Target, a Streptomyces EVE domain-containing protein: MRAFIACIKATRRSNWDICKNNDIWGVPGASNNAKKAAGMVQAGDVVFIWFANGSSRDGGLRAKIQASAAASVASEAPWPDADRYSHTFPMKVVRDLGICVPDRFPGNKASEVFRVKNIWLNWGFWHIQDEGVVENLEQCFPEG

Starting antibody Fv: VH: QVQLQESGPGLVKPSQTLSLTCSFSGFSLDDDDVGVGWIRQPSGKGLEWLAYIRYDDKAFYNPSLKSRLTISKDTSKNQVSLKITSVTAADTAVYFCARELDYAFDYWGQGTLVTVSS VL: DIQMTQSTSSLSASVGDRVTITCRASQRIKGFVAWYQQKPGKAVKLLIYYTNSLQSGVPSRFSGSGSGTDYTLTISSLQQEDFATYFCQQAYSRPLTFGQGTKLEIK

Predicted structure:
Amino acid sequence: MRAFIACIKATRRSNWDICKNNDIWGVPGASNNAKKAAGMVQAGDVVFIWFANGSSRDGGLRAKIQASAAASVASEAPWPDADRYSHTFPMKVVRDLGICVPDRFPGNKASEVFRVKNIWLNWGFWHIQDEGVVENLEQCFPEG
Amino acid sequence: QVQLQESGPGLVKPSQTLSLTCSFSGFSLDDDDVGVGWIRQPSGKGLEWLAYIRYDDKAFYNPSLKSRLTISKDTSKNQVSLKITSVTAADTAVYFCARELDYAFDYWGQGTLVTVSS
Amino acid sequence: DIQMTQSTSSLSASVGDRVTITCRASQRIKGFVAWYQQKPGKAVKLLIYYTNSLQSGVPSRFSGSGSGTDYTLTISSLQQEDFATYFCQQAYSRPLTFGQGTKLEIK
Repeated sequence: MRAFIACIKATRRSNWDICKNNDIWGVPGASNNAKKAAGMVQAGDVVFIWFANGSSRDGGLRAKIQASAAASVASEAPWPDADRYSHTFPMKVVRDLGICVPDRFPGNKASEVFRVKNIWLNWGFWHIQDEGVVENLEQCFPEG
Repeated sequence: QVQLQESGPGLVKPSQTLSLTCSFSGFSLDDDDVGVGWIRQPSGKGLEWLAYIRYDDKAFYNPSLKSRLTISKDTSKNQVSLKITSVTAADTAVYFCARELDYAFDYWGQGTLVTVSS
Repeated sequence: DIQMTQSTSSLSASVGDRVTITCRASQRIKGFVAWYQQKPGKAVKLLIYYTNSLQSGVPSRFSGSGSGTDYTLTISSLQQEDFATYFCQQAYSRPLTFGQGTKLEIK
């Protein structure tokens, strides 16, 4: 089982509801790293959903989803800007926290507490190779 | 605080080019997946989308006017410009600029009236 | 192009009334509907986006609903400041298109 991290940008928060309503996740098409990570997705793989906002406590870790099948080239997109996505995969929400987990430590960013890379928090879709990072993120999801 | 303001010539003669400028503050068009668009409203009528330009320089036009429209941005001045060539009386309207974010136009200017008349 | 039809051009109501304004798309638009309020001499104001998401600073008496081709804006208890013209707009497909507007007037 592999783990990934993906972001919803502050300027496109509706994309979270769009994905939930359609049981589908879209991988941005502009990055070779995102396309490579999309090619790795298999049923059962876990994706941590981050709400990016750049600098404040209204962003953070929002949810965990699980891929229901491998990613494929997008054939029908629920988004009006389909040119932005290269791949989609079906998914189920494992847990939506309902709020973002903010920085719980004054003076520290949540990215530093979870040890996620800052580049992951502004760009599309990333494979998490460090099992310690996965463990940190899983602590926000009691059953996992 | 997000603000947008239109400026334009007020009066344009038929067959001339209409040039409009949107000056904005409280955000940058080179940030995070926003756009600025133009919408017009003829007197007593509905709203018609004309164009928008995204933070990544992609421009999109209403196909019914596409050959006459050019949208551009100047990020150093926080401005977006719209040109409409070969105007006719049908182009008489109030012209609005607005920020596009999250699949809607969340902040609008007050509008500027342009009259096409000989 | 997707046409947005607001079949009612004018609607009369009293303060305190529940008001529903409807909008029909010429094809399925997957919930990409926004609602705007326009008053003379004021900037156009976004109320609702993505069917039912309330814009920041908009009173909770405004709500949106719908699916497929049929969408509604509801004002649960009309206030004096709500007399205005209301537009729906689809954001699913370019060209972006607006309904013709519904003017809400004092009864």

The site spans two stretches of the target, Lys9 to Asn21 and Pro78 to Tyr85, each part loop and part helix. Binder residues are marked VH or VL, unmarked residues are the target's, and numbering is sequential along each chain. All structures and binding effects here come from computation, not experiment.

## Mutant 1

If I introduce VH Arg54→Asp and VL Lys30→Val, does predicted binding go down? Yes, it drops sharply. VH Arg54 sits near the like-charged Arg84, so an acid looks attractive, yet the mutant has no reliable binding mode. VL Lys30 has no stable contact, but neither swap can be blamed alone.

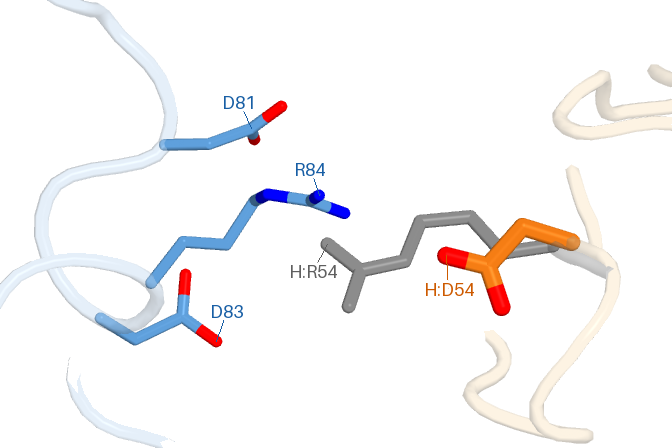
VH Arg54→Asp overlaid on the earlier pose, old side chain gray and new orange, with target Asp81, Asp83 and Arg84 blue. Throughout, dashed lines are the polar contacts of just the one model drawn; the description keeps to bonds found in a majority of the models.

## Mutant 2

Would VH Asp30→Ser be preferred over the starting design? Yes, it is predicted to bind better and becomes the working design. Neither side chain at this CDR-H1 position steadily touches the target, so direct contacts do not explain the gain.

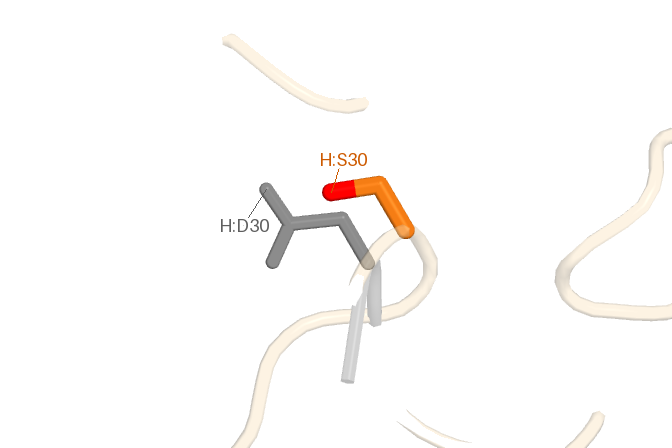
VH Asp30→Ser, with no target residue near enough to draw.

## Mutant 3

Is VH Asp33→Gln enhancing, neutral or detrimental for modelled affinity? Strongly detrimental. The aspartate forms salt bridges with Lys9, Arg12 and Arg84, and the mutant cannot be placed confidently. In this setting, the charge probably helps hold those basic residues.

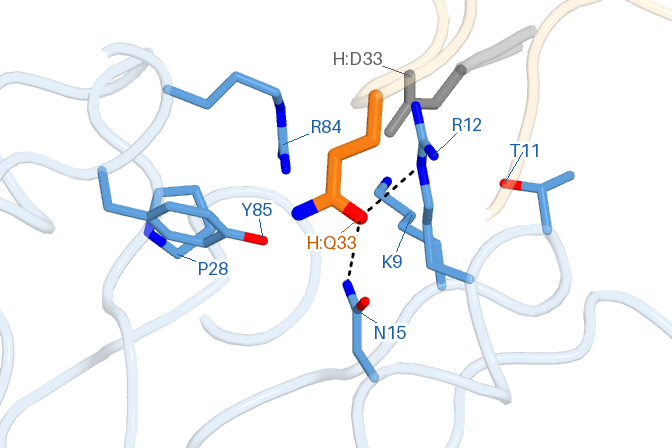
VH Asp33→Gln near Lys9, Thr11, Arg12 and Arg84.

## Mutant 4

Should VL Tyr50→Trp bind worse than the working design? Yes, far worse by prediction. This CDR-L2 tyrosine rests against helical Ser14, Asp17 and Ile18. Tryptophan gives no convincing complex, perhaps because its larger ring fits poorly there.

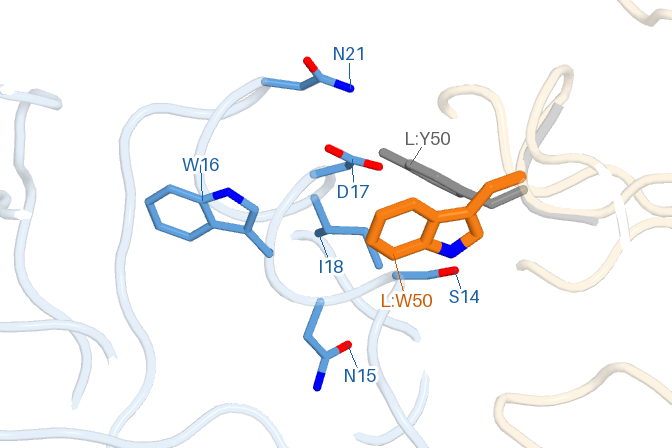
VL Tyr50→Trp overlaid near Ser14, Asp17 and Ile18.

## Mutant 5

After VH Tyr55→Ser and VL Gly31→Gln, does the binder bind more or less avidly? More avidly, the prediction says, and both swaps stay. VH position 55 gives up a glancing contact with Arg84, while VL Gln31 brushes Asn21.

Nearby, VH Asp32 gains a salt bridge to Lys9. VH Asp33 leaves Lys9 and shifts its backbone hydrogen bond from Thr11 to Arg12, and VH Asp56 approaches the like-charged Asp83. The rearrangement may help overall, but neither swap earns separate credit.

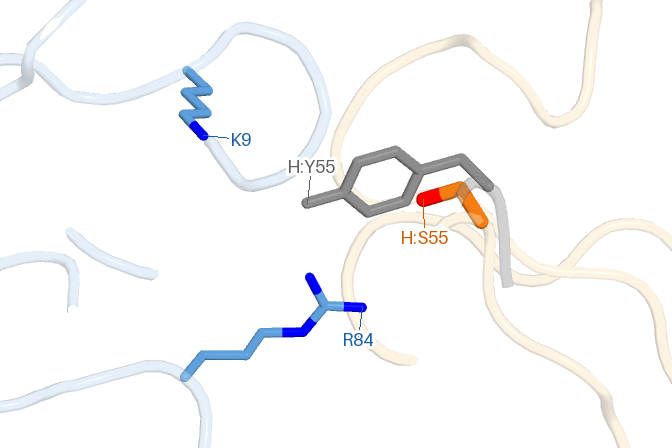
VH Tyr55→Ser near Lys9 and Arg84.

## Mutant 6

If I introduce VH Asp32→Asn and VL Arg94→Tyr, does computed binding fall? No, it holds about steady, and the working design stays. Salt bridges to Lys9 and Asp81 disappear, along with some Thr11, Ser14 and Asn15 contacts. New contacts may compensate: VL Tyr94 grazes Pro80, VH Tyr103 meets Asp81, and VL Gln31 hydrogen-bonds to Asn21.

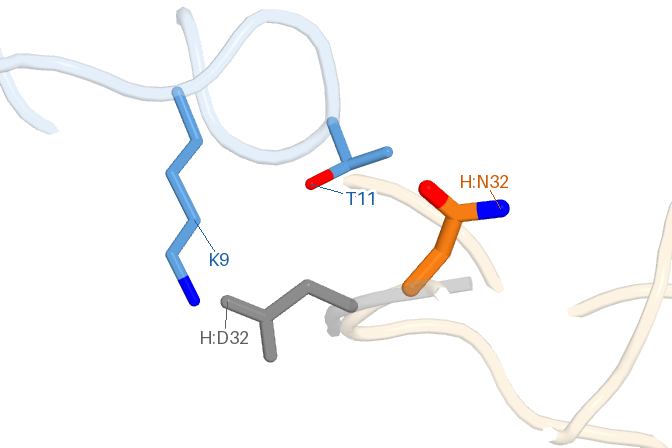
VH Asp32→Asn near Lys9 and Thr11.

## Mutant 7

Would VH Glu100→Asn with VH Asp102→Ser be preferred? No, the working design is predicted to bind far better. In CDR-H3, VH Glu100 pairs with Arg12, while VH Asp102 hydrogen-bonds to Ser14 and the backbone of Thr11, Arg13 and Ser14. With both acids replaced, no dependable pose emerges, though their shares cannot be separated.

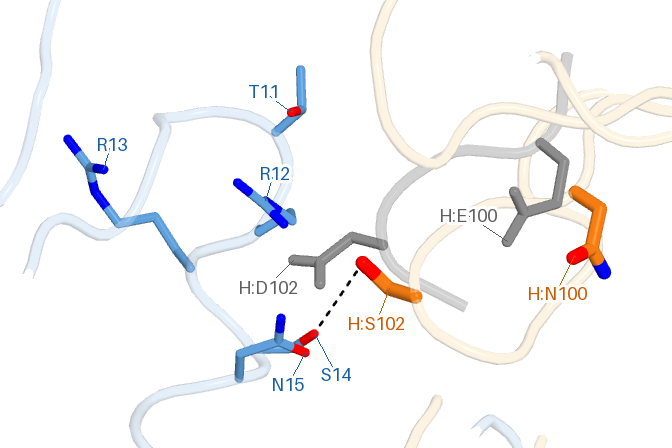
VH Glu100→Asn and VH Asp102→Ser beside Thr11 through Asn15.

## Mutant 8

How does VL Tyr50→Glu classify for predicted affinity: enhancing, neutral or detrimental? Severely detrimental. The tyrosine now hydrogen-bonds to Asn21 besides covering Ser14, Asp17 and Ile18. The mutant's placement is uncertain, but glutamate plausibly covers Ile18 poorly and repels Asp17.

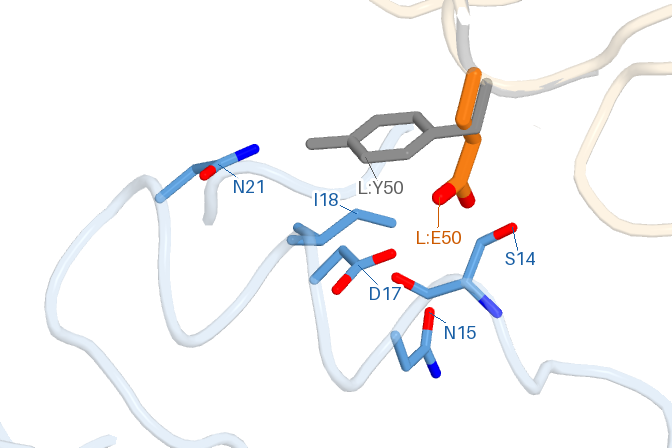
VL Tyr50→Glu overlaid near Ser14, Asp17, Ile18 and Asn21.

## Mutant 9

Should VH Glu100→Trp with VL Phe32→Ile bind worse than the working design? Yes, it is expected to. The Arg12 salt bridge gives way to a tryptophan hydrogen bond with Asp81, and VL Ile32 keeps Ile18 and Pro80 but misses Pro78. VH Val34 also leaves Thr11. New Asp81 contacts from VH Tyr52 and VH Arg54 apparently cannot repay these losses.

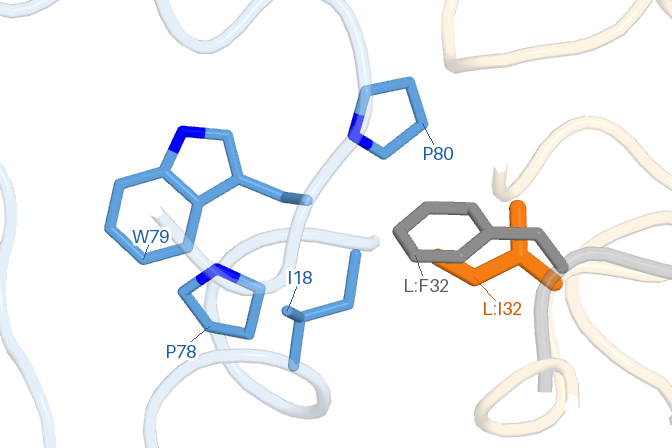
VL Phe32→Ile near Ile18, Pro78 and Pro80.

## Mutant 10

After VH Asp102→Tyr, is modelled binding more or less avid? Much less avid, with no trustworthy pose. A small carboxylate suits the backbone of Arg13 and Ser14, where a helix begins, and a bulky ring probably cannot reproduce those hydrogen bonds.

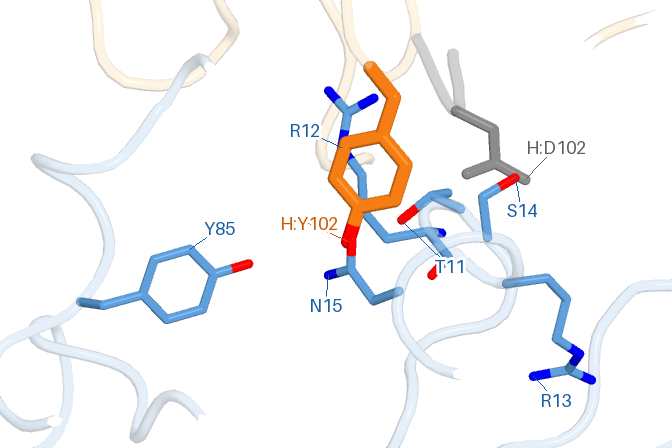
VH Asp102→Tyr overlaid beside Thr11 through Asn15.

## Mutant 11

If I make VH Asp32→Glu and VH Arg54→Ser, does predicted binding decline? Yes, steeply, and no clear pose remains. VH Asp32 pairs with Lys9, and VH Arg54 now bridges to Asp81 and Asp83. Both mutants lacking this arginine fare badly, suggesting it matters, although each carries another swap.

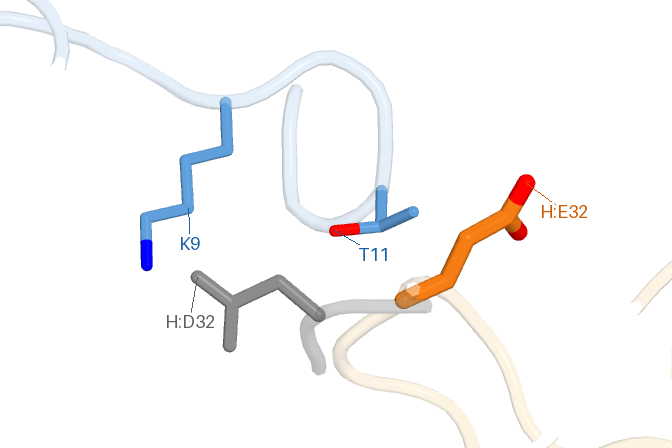
VH Asp32→Glu overlaid near Lys9 and Thr11.

## Mutant 12

Would VH Glu100→Asp be preferred for engaging the target? No, the working design binds better in the computation. Aspartate keeps the charge but loses the Arg12 salt bridge, presumably because it is one carbon shorter. Packing elsewhere against Thr11, Arg13 and Asn15 also thins.

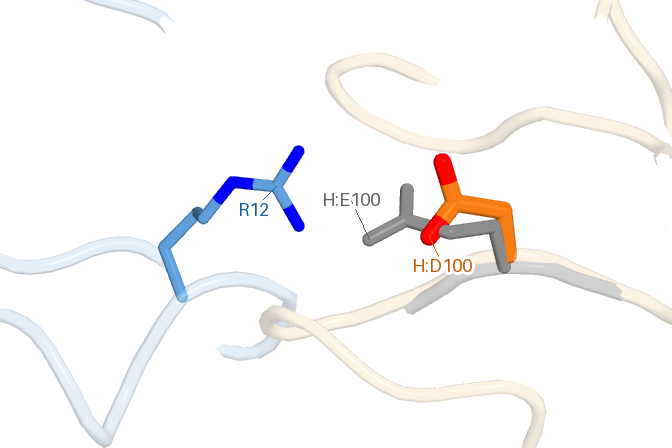
VH Glu100→Asp near Arg12.

## Mutant 13

Are VH Ser55→Tyr and VH Leu101→Val together enhancing, neutral or detrimental for computed affinity? Roughly neutral, and neither is kept. The restored tyrosine only skims Arg84, and valine lies against Thr11 as leucine does.

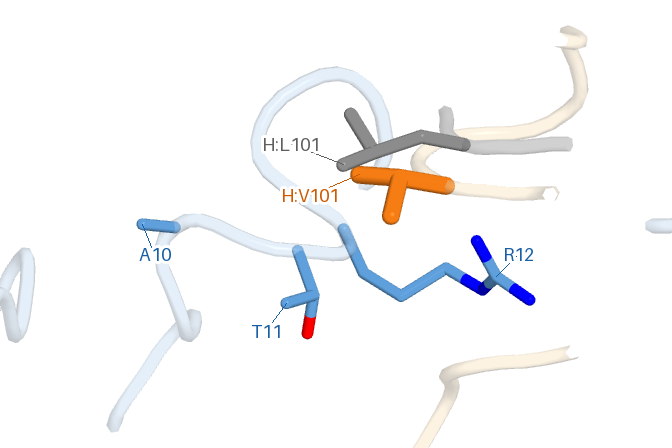
VH Leu101→Val near Ala10, Thr11 and Arg12.

## Mutant 14

Should VH Asp33→Gln with VH Leu101→Gln bind worse than the working design? No, it is predicted to bind better, and both swaps stay. VH Gln33 still lies against Arg12 and Arg84, though without the Arg84 salt bridge or the backbone hydrogen bond to Arg12. VH Gln101 keeps the Thr11 contact. These contacts do not explain the gain.

The contrast with mutant 3 may reflect context, since VH Asp33 has already lost its salt bridges to Lys9 and Arg12, or it may reflect the accompanying swap.

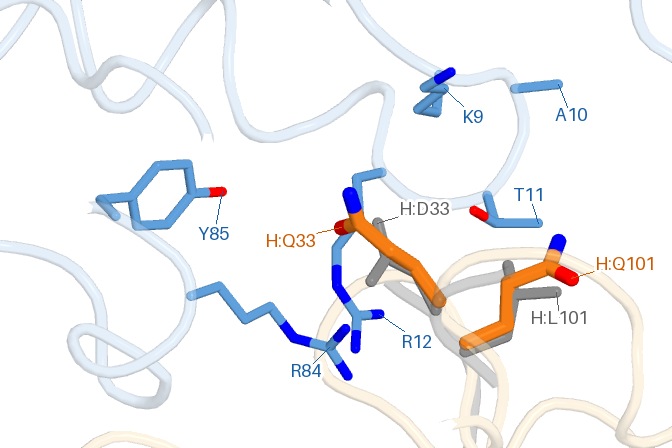
VH Asp33→Gln and VH Leu101→Gln near Lys9, Thr11, Arg12 and Arg84.

## Mutant 15

After VH Lys58→Asn and VH Tyr103→Leu, does the binder hold on more or less avidly? Far less, by prediction, with no settled pose. VH Lys58 pairs with Asp83, while VH Tyr103 packs across both stretches of the site and hydrogen-bonds to Asn15 and Asp81. Either loss could be responsible.

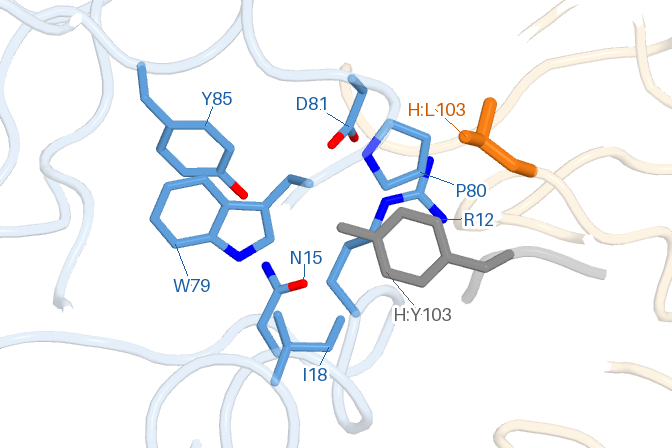
VH Tyr103→Leu overlaid near Asn15, Ile18, Pro80 and Asp81.

## Mutant 16

If I introduce only VH Tyr103→Gln, does modelled binding go down? Yes, it plunges, leaving no credible pose. Glutamine can form hydrogen bonds, but it probably cannot replace the ring's broad packing against Arg12, Ile18, Pro80 and their neighbors.

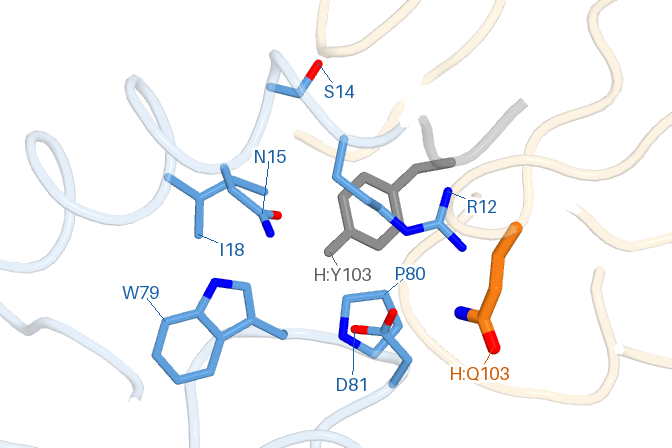
VH Tyr103→Gln overlaid near Arg12, Asn15, Ile18 and Pro80.

## Mutant 17

Would VH Gln101→Ser with VH Tyr103→Lys be preferred? No, the working design is expected to bind far better. Serine shortens the side chain touching Thr11, and lysine could in principle pair with Asp81, but no reliable complex appears. Given mutant 16, losing the tyrosine is the likelier cause.

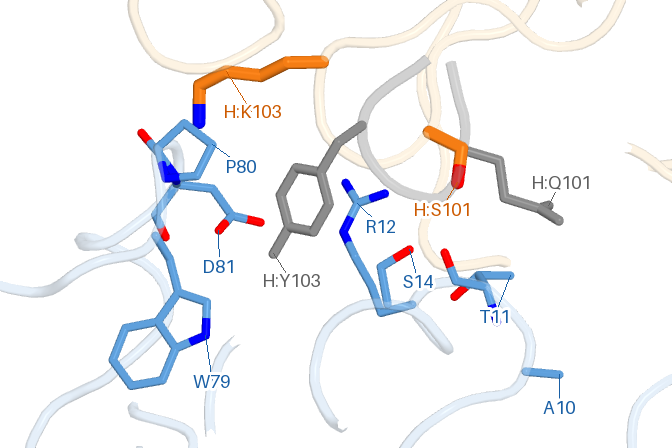
VH Gln101→Ser and VH Tyr103→Lys overlaid near Thr11, Arg12, Pro80 and Asp81.

## What the target wants

The best design is mutant 14: VH: QVQLQESGPGLVKPSQTLSLTCSFSGFSLSDDQVGVGWIRQPSGKGLEWLAYIRSDDKAFYNPSLKSRLTISKDTSKNQVSLKITSVTAADTAVYFCAREQDYAFDYWGQGTLVTVSS VL: DIQMTQSTSSLSASVGDRVTITCRASQRIKQFVAWYQQKPGKAVKLLIYYTNSLQSGVPSRFSGSGSGTDYTLTISSLQQEDFATYFCQQAYSRPLTFGQGTKLEIK

It carries VH Asp30→Ser, VH Asp33→Gln, VH Tyr55→Ser, VH Leu101→Gln and VL Gly31→Gln. It is predicted to bind far better than the start, with moderate confidence in its interface.

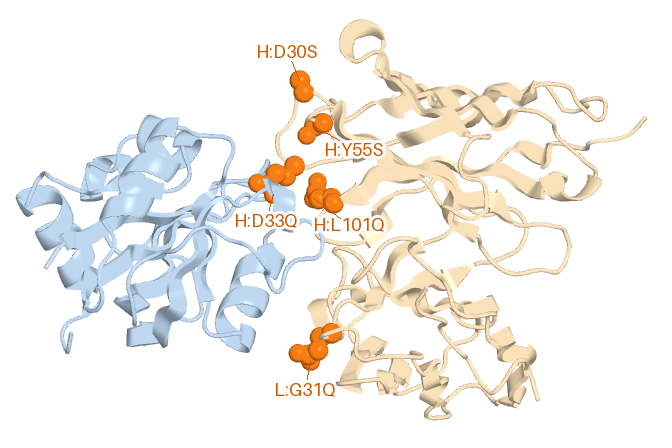
The final complex, target pale blue and binder pale orange, with side chains changed from the start as orange spheres.

The predictions favor an interface built on CDR-H3: a glutamate at VH 100 long enough to reach Arg12, a compact aspartate at VH 102 against the Arg13 and Ser14 backbone, and a tyrosine at VH 103 spanning both stretches. They also favor VL Tyr50 against the helix. Support for VL Phe32 over Ile18 and Pro80, and for VH Arg54 and VH Lys58 beside Asp83, is weaker because it comes from paired swaps.

The predicted gains lie around this core, where neutral polar side chains are accepted, although VH 33 tolerates glutamine only in some company. Avoid resizing the CDR-H3 acids, replacing the two central tyrosines, or judging a charge by a single neighbor.